Q: The target is a bacterial LL-diaminopimelate aminotransferase: MPQDYFDKVLKEYDERKTVLVEGLRSIDGVICSEPEGAFYVIAQLPVDDAEDFAKWLLTDFQDDGETVMIAPAAGFYSTPGMGQSQVRIAYVLKKESLERCVKLLKKALEQYKDRMCIIN

The starting minibinder is: GGEEEEEEYSFKIDGFFPAFGMLIRNKEIKKIKKIAKFFTIKDIEKKDNKNIVRILMVDVKNEEEKKIAKKYIKEFIKIFKKLVKEQEEEFNQ

Predicted starting complex, target first:
């Protein structure tokens, strides 16, 4: 039985989880709880509607010719209006790719905030 | 009168992992931008060991645009499945 192989795989996924969770938590206004399911996290973003943000990522945003596709989490809840600012993000990419995704999300959220033009 | 129509579509993805947090790179981004104007991603749900992606067709004013949007949704599904396969390959590295 290749037990060393299984330990290596579990360590790799724990490291990928850590990269994503810590990266997301470093972004202003993002709340990310500990993962409850295998291979994804739920994060609350500082946006009014995660569906609009996820679409905007595909239609308008890029950095060095790259963007990220994320899933809104509102459909996860049966109660209307719940989870409207939440997304599901998988941590199945390599650590370097996850780091890039976090950087893209940070830049995208900064630009998306400016587009809303909210004046205090 | 013309009414704005919103239709929901779903498709299944084989594979162990949900396809989100996917990095979209240079060769796909131009096509994705064109296609995505006619849909919004609603969610991914895991059911019976399959991932079900739900999308909503939006901004369709008439039957001509509906035909275009349906074609674009089919293209999106193909791109999505390709990206999932690439993601699985990265996972196995």
């Amino acid at each position: 039985m290749p037990q060393d192989y299984f330990d290596k795989v579990l360590k790799e996924y724990d490291e990928r989880k850590t990269v994503l969770v810590e990266g997301l938590r470093s972004i202003d206004g993002v709340i990310c709880s500990e993962p409850e399911g295998a291979f994804y996290v739920i994060a609350q973003l500082p946006v009014d509607d995660a569906e609009d943000f996820a679409k905007w990522l595909l239609t308008d945003f890029q950095d060095d010719g790259e963007t990220v596709m994320i899933a809104p989490a509102a459909g996860f809840y049966s109660t209307p209006g719940m989870g409207q600012s939440q997304v599901r993000i998988a941590y199945v990419l390599k650590k370097e790719s996850l780091e890039r995704c976090v950087k893209l999300l940070k830049k995208a959220l900064e630009q998306y905030k400016d587009r809303m033009c909210i004046i205090n | 009168g013309g009414e704005e129509e919103e239709e929901e579509y779903s498709f299944k993805i084989d594979g162990f992992f949900p396809a989100f947090g996917m990095l979209i790179r240079n060769k796909e981004i131009k096509k994705i931008k064109k296609i995505a104007k006619f849909f919004t991603i609603k969610d991914i749900e895991k059911k019976d060991n399959k991932n079900i992606v739900r999308i909503l067709m939006v901004d369709v004013k008439n039957e001509e645009e509906k035909k275009i949007a349906k074609k674009y949704i089919k293209e999106f599904i193909k791109i999505f499945k390709k990206l999932v396969k690439e993601q699985e390959e990265e996972f196995n590295q």

A: All structures and binding outcomes here are predictions, with no experimental measurements behind them.

Q: Imagine a binder that differs from the start only by N26E. How would its affinity compare?

A: Predicted affinity is higher, so N26E is carried forward. In the binder's first helix, both residues make the same backbone hydrogen bond with target G65, so the contacts don't explain the gain.

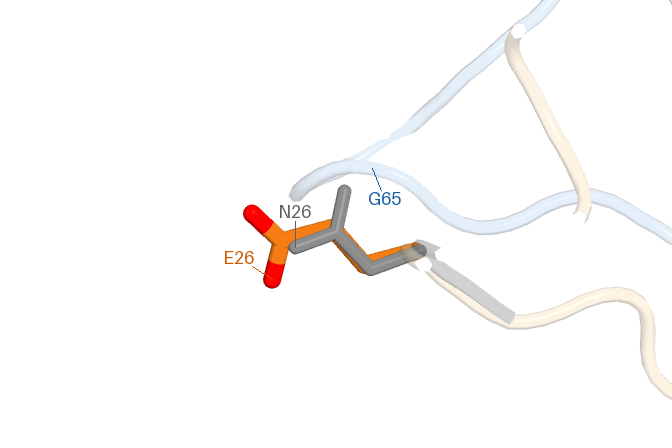
N26E near target G65, with the old side chain gray, the new one orange and target residues blue. The close-ups each come from a single predicted structure, whose polar contacts are dashed; the text counts only contacts that most of the models share.

Q: Does F76L compromise recognition of the target?

A: No, predicted recognition is unaffected, and the mutation is not kept. Binder F76, in the second helix, rests against target M69, while leucine finds no steady partner. That contact seems dispensable.

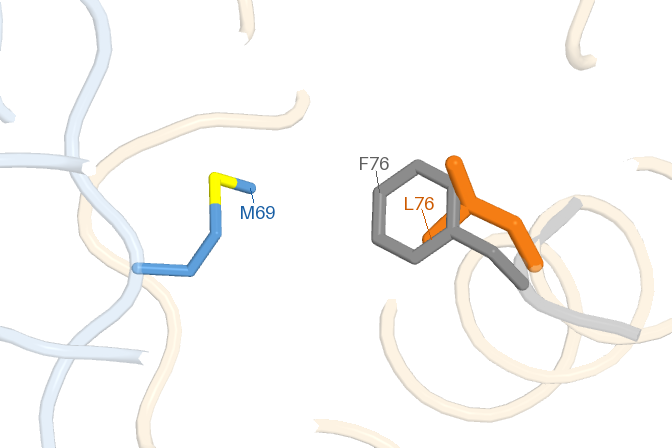
F76L beside target M69.

Q: Would F17L make a stronger or a weaker candidate?

A: Weaker, the model suggests. The binder's loop residue F17 lies against target F39 and V92, whereas leucine only grazes A90. A broad aromatic ring probably covers this hydrophobic patch better.

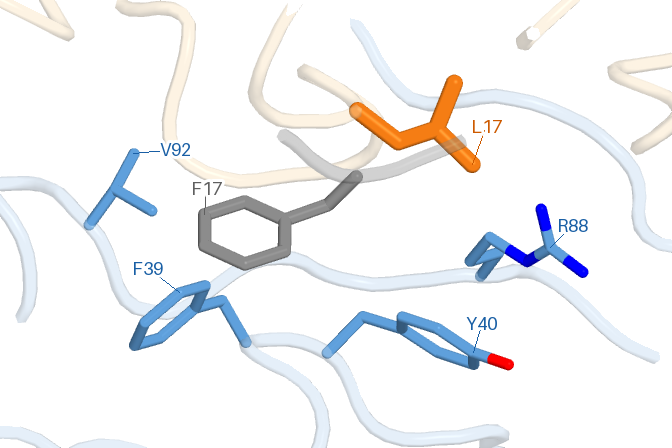
F17L with target F39, Y40, R88 and V92.

Q: Is binding preserved with L83D/E90R?

A: No, predicted binding drops sharply. In the binder's second helix, D83 loses leucine's faint contact with target M69. E90 hydrogen-bonds with target R16 and K94; arginine instead forms a salt bridge with E12 but brings positive charge close to R16. That repulsion could hurt, as could a charge replacing hydrophobic L83.

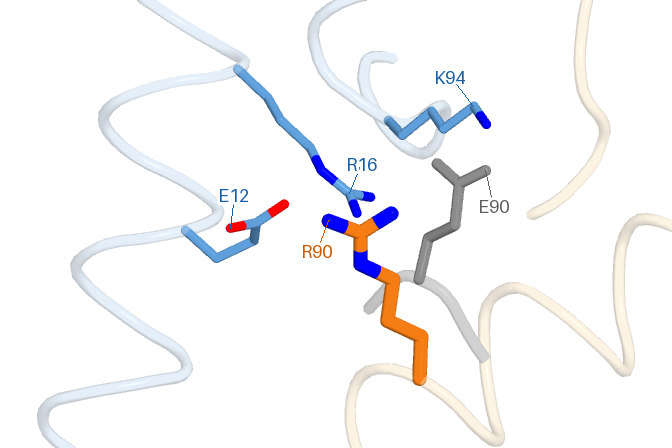
E90R with target E12, R16 and K94, the old binder laid onto the new pose.

Q: Is K37R/I41M a stronger binder than the best design so far?

A: No, it is predicted to be weaker. Binder residue 37 keeps its backbone hydrogen bond to target K55, and strand residue 41 still meets M69 and P72. Binder F17 loses target V92, but the local contacts give no clear cause.

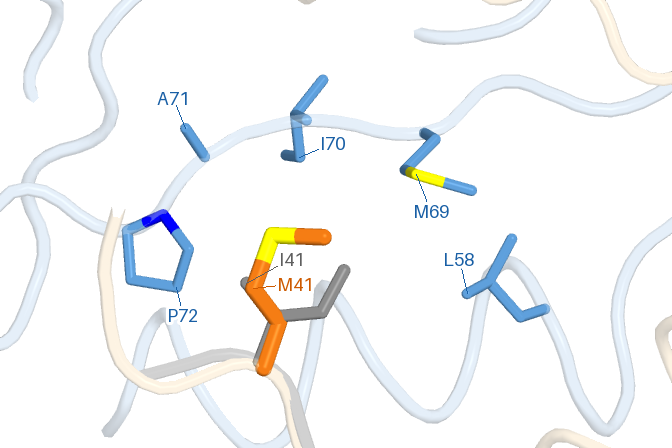
I41M with target L58, M69, I70, A71 and P72.

Q: Suppose the only change is L23G. What happens to affinity?

A: Computed affinity is far lower. L23, on the binder's second strand, nestles against R100 and C101 in a target helix. Glycine only brushes T67, and binder M22 loses its backbone bond with target M69. Removing the side chain probably both leaves a gap and loosens the strand.

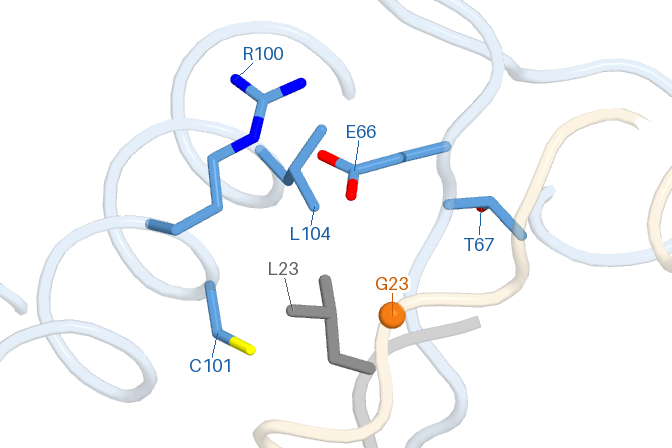
L23G with target E66, T67, R100, C101 and L104.

Q: Does M22P/L83N impair recognition?

A: Yes, severely, according to the prediction. Proline at binder position 22 still touches target M69 but, lacking an amide hydrogen, loses the backbone bond to it. N83, like leucine, hardly reaches M69. Broken strand pairing is a plausible cause, though the polar replacement of L83 may contribute.

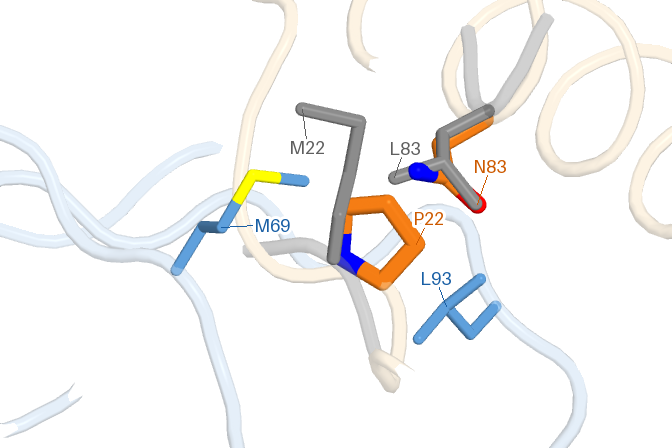
M22P/L83N with target M69 and L93.

Q: Is I24L/I32L a stronger or a weaker candidate?

A: Weaker, as modelled. Binder strand residue 24 keeps its backbone bond with target T67 and its contacts with T67 and M69, while helix residue 32 slips almost clear of target L58. Isoleucine's shape may fit better at either site.

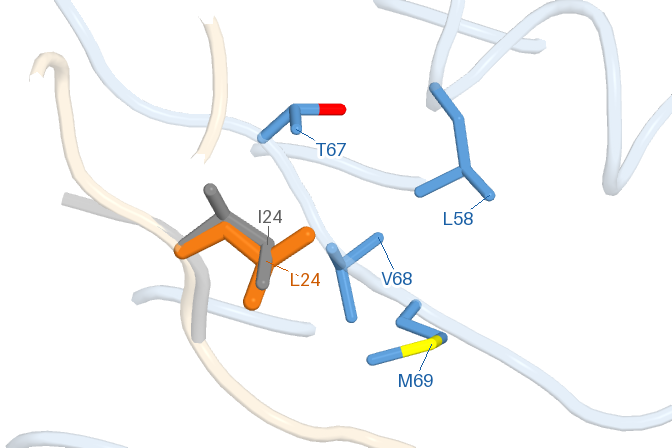
I24L with target L58, T67, V68 and M69.

Q: Does binding hold up with F20T/I44V?

A: It holds and improves in the prediction, so both mutations join N26E in the best design so far. Binder loop residue F20 lies across target M69, I70 and A71. Threonine sits against A71, R88 and I89, hydrogen-bonding to the backbones of A71 and R88 and pairing its own backbone with A90. On the binder's third strand, V44 turns glancing contacts into packing against A71 and a backbone hydrogen bond to R88. Smaller side chains may let the binder reach these polar groups, but neither mutation can be credited alone.

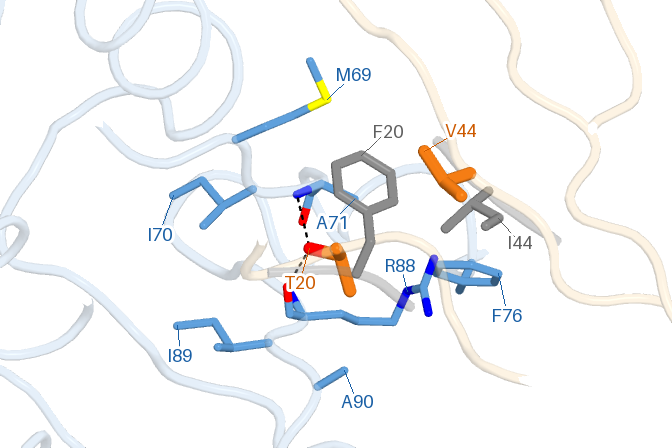
F20T/I44V with target M69, I70, A71, F76, R88, I89 and A90.

Q: Does F76V bind more strongly than that design?

A: No, it is expected to bind much more weakly. Binder F76 now has no steady target contact, and neither does valine, yet binder T20 loses its bond with target A90 and binder R25 its salt bridge with E66. Since leucine is tolerated in the earlier design, valine may be too small or too poor a helix former to support the fold.

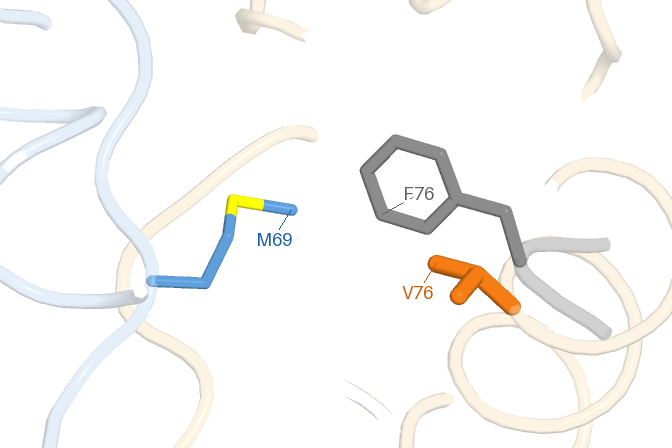
F76V near target M69.

Q: How would affinity compare with A36R as the only change?

A: It is predicted to be far lower. A36, in the binder's first helix, tucks against target L58 and bonds through its backbone to K55. With arginine, no reliable bound arrangement emerges. A long, positive side chain probably cannot fit so close to L58 and K55.

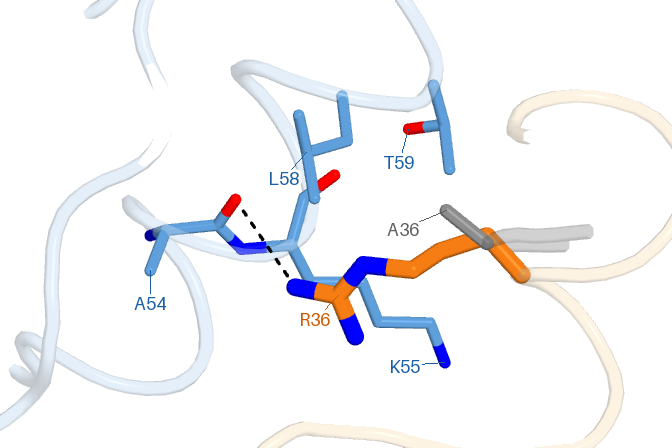
A36R with target A54, K55, L58 and T59.

Q: Does recognition suffer with F38L?

A: Yes, predicted recognition suffers badly. Binder F38, in the same helix, only skims target K55, and leucine makes no lasting contact. Distant contacts vanish too, including binder R25 with target E66 and binder Q87 with target V92, so the ring may support the binder's shape.

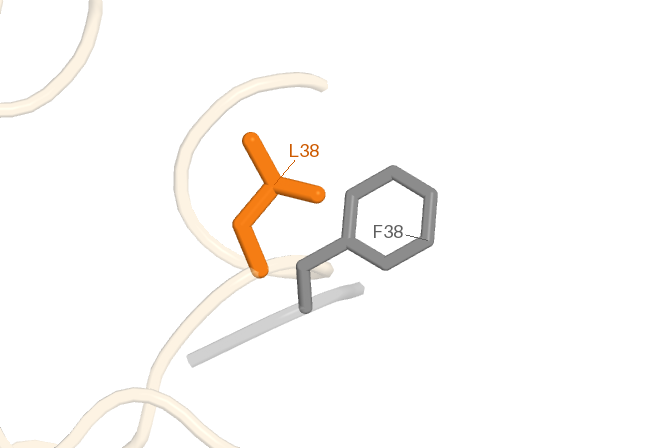
F38L, with no target residue close enough to be drawn.

Q: Would D43V be a stronger or a weaker candidate?

A: Neither; it looks equivalent in the model and is not kept. On the binder's third strand, aspartate grazes target P72 and F76, and valine grazes G75. Little seems to depend on this side chain.

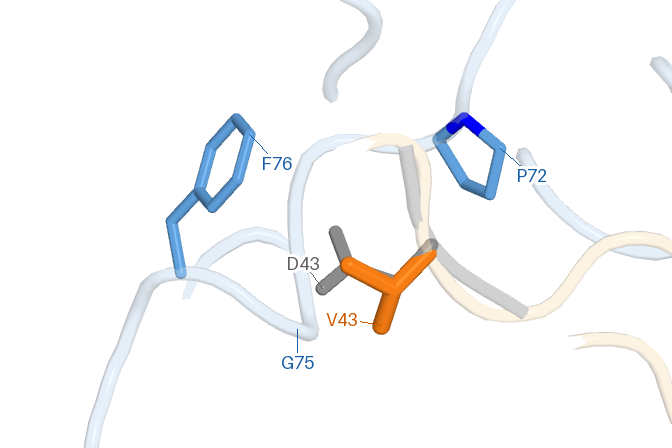
D43V with target P72, G75 and F76.

Q: Is binding preserved with I29N?

A: Yes, predicted binding is essentially preserved, and the best design so far stays unchanged. I29, in the binder's first helix, leans on target Q62, G65 and T67. Asparagine stays against G65 and hydrogen-bonds to its backbone and to Q62, apparently an even trade along this polar loop.

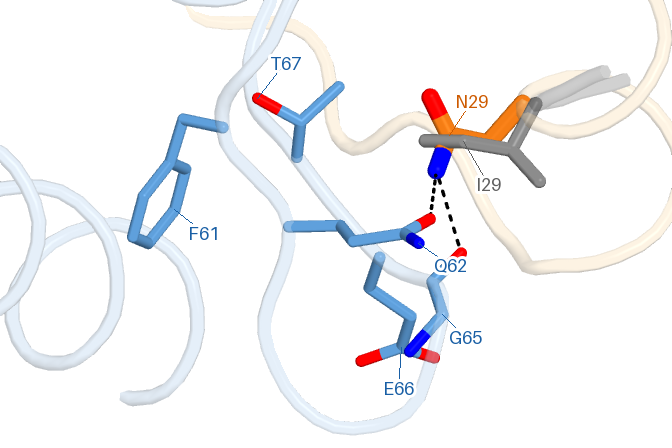
I29N with target F61, Q62, G65, E66 and T67.

Q: Is P18K/E26V stronger than the best design so far?

A: No, it is computed to be weaker. Binder loop residue P18 rests on target Y40, while lysine only brushes target F39. V26 swaps the backbone bond with target G65 for one with T67 and touches T67 and M69. The pose shifts, pulling binder F17 off V92 and binder T20 off A71. Either mutation could be responsible.

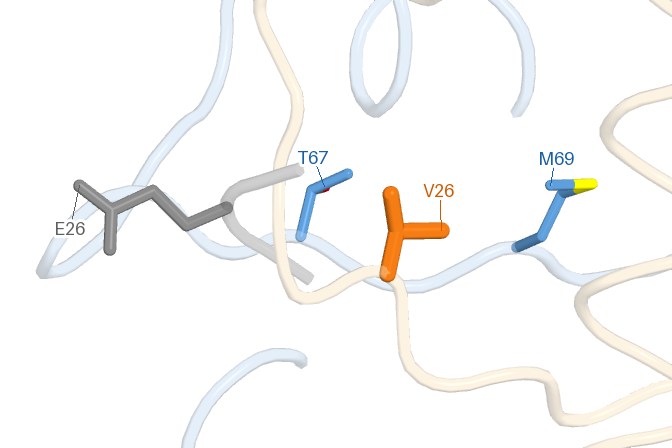
E26V with target T67 and M69, the old binder laid onto the new pose.

Q: Picture a version with F39V/K42G. How does its affinity compare?

A: Predicted affinity is lower. On the binder's third strand, V39 loses phenylalanine's backbone bond to target K55. Glycine gives up K42's packing and salt bridge with target E51, only skimming A71 and P72. Both losses may matter.

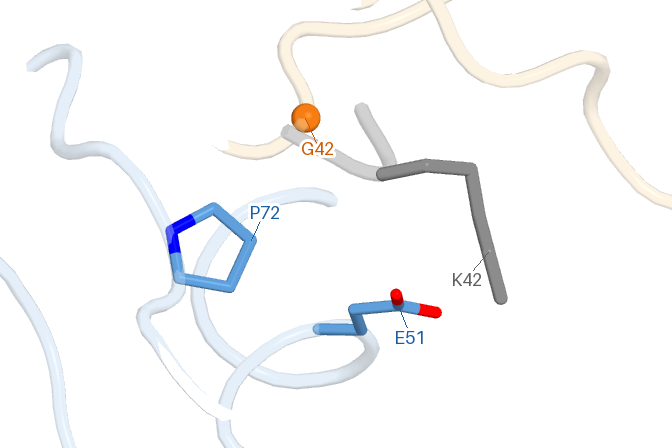
K42G with target E51 and P72.

Q: Does L23S/F91L compromise recognition?

A: Yes, greatly, in the prediction. Binder L23 fits against target S97, R100 and C101, where serine makes only faint contacts. F91, in the binder's second helix, covers target Y13, F39 and V92, while leucine just reaches R16 and V92. The earlier L23G result makes serine a suspect, but F91L may add to the loss.

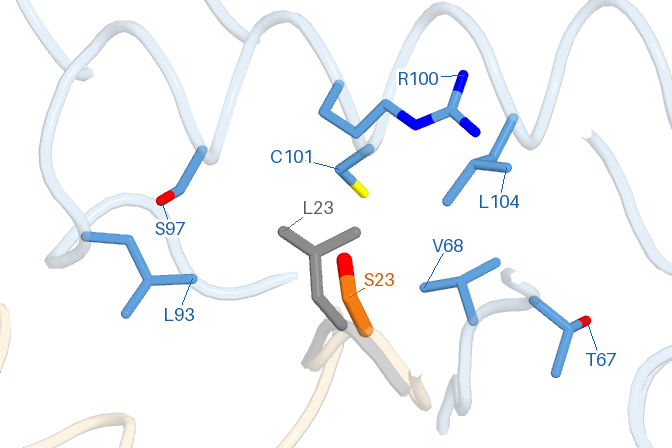
L23S with target T67, V68, L93, S97, R100, C101 and L104.

Q: Which design is best overall?

A: The one carrying F20T/N26E/I44V, predicted to bind far better than the start: GGEEEEEEYSFKIDGFFPATGMLIREKEIKKIKKIAKFFTIKDVEKKDNKNIVRILMVDVKNEEEKKIAKKYIKEFIKIFKKLVKEQEEEFNQ

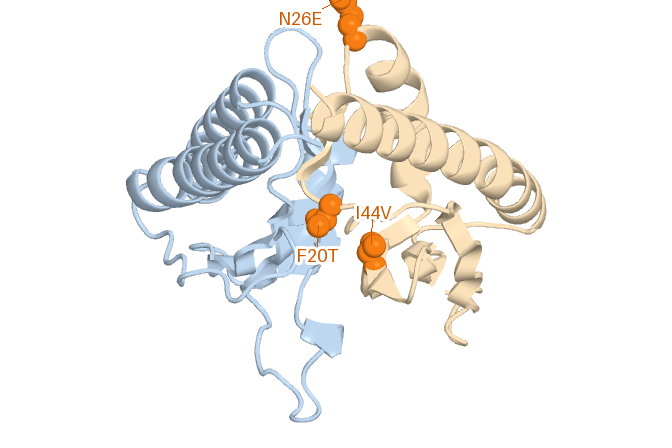
The final complex, target pale blue and binder pale orange, with side chains that differ from the start as orange spheres.

Q: What does this target want from a binder?

A: The predictions favor a strand, binder G21 to I24, that pairs its backbone with target T67 and M69, with leucine at 23 filling the space beside R100 and C101. They favor aromatic rings at binder 17 and, less certainly, 91, over target F39 and V92, and a small residue at 36 against L58. Binder T20 and V44 together suit target A71 and R88, and glutamate is preferred to asparagine at 26. Tests in pairs tentatively support binder K42 opposite target E51 and binder E90 near target R16.

Binder positions 29 and 43 have some latitude. The predictions argue against glycine or proline at 23 and 22 respectively, arginine at 36, leucine at 38 and valine at 76, the last two a reminder that side chains hardly touching the target can still matter.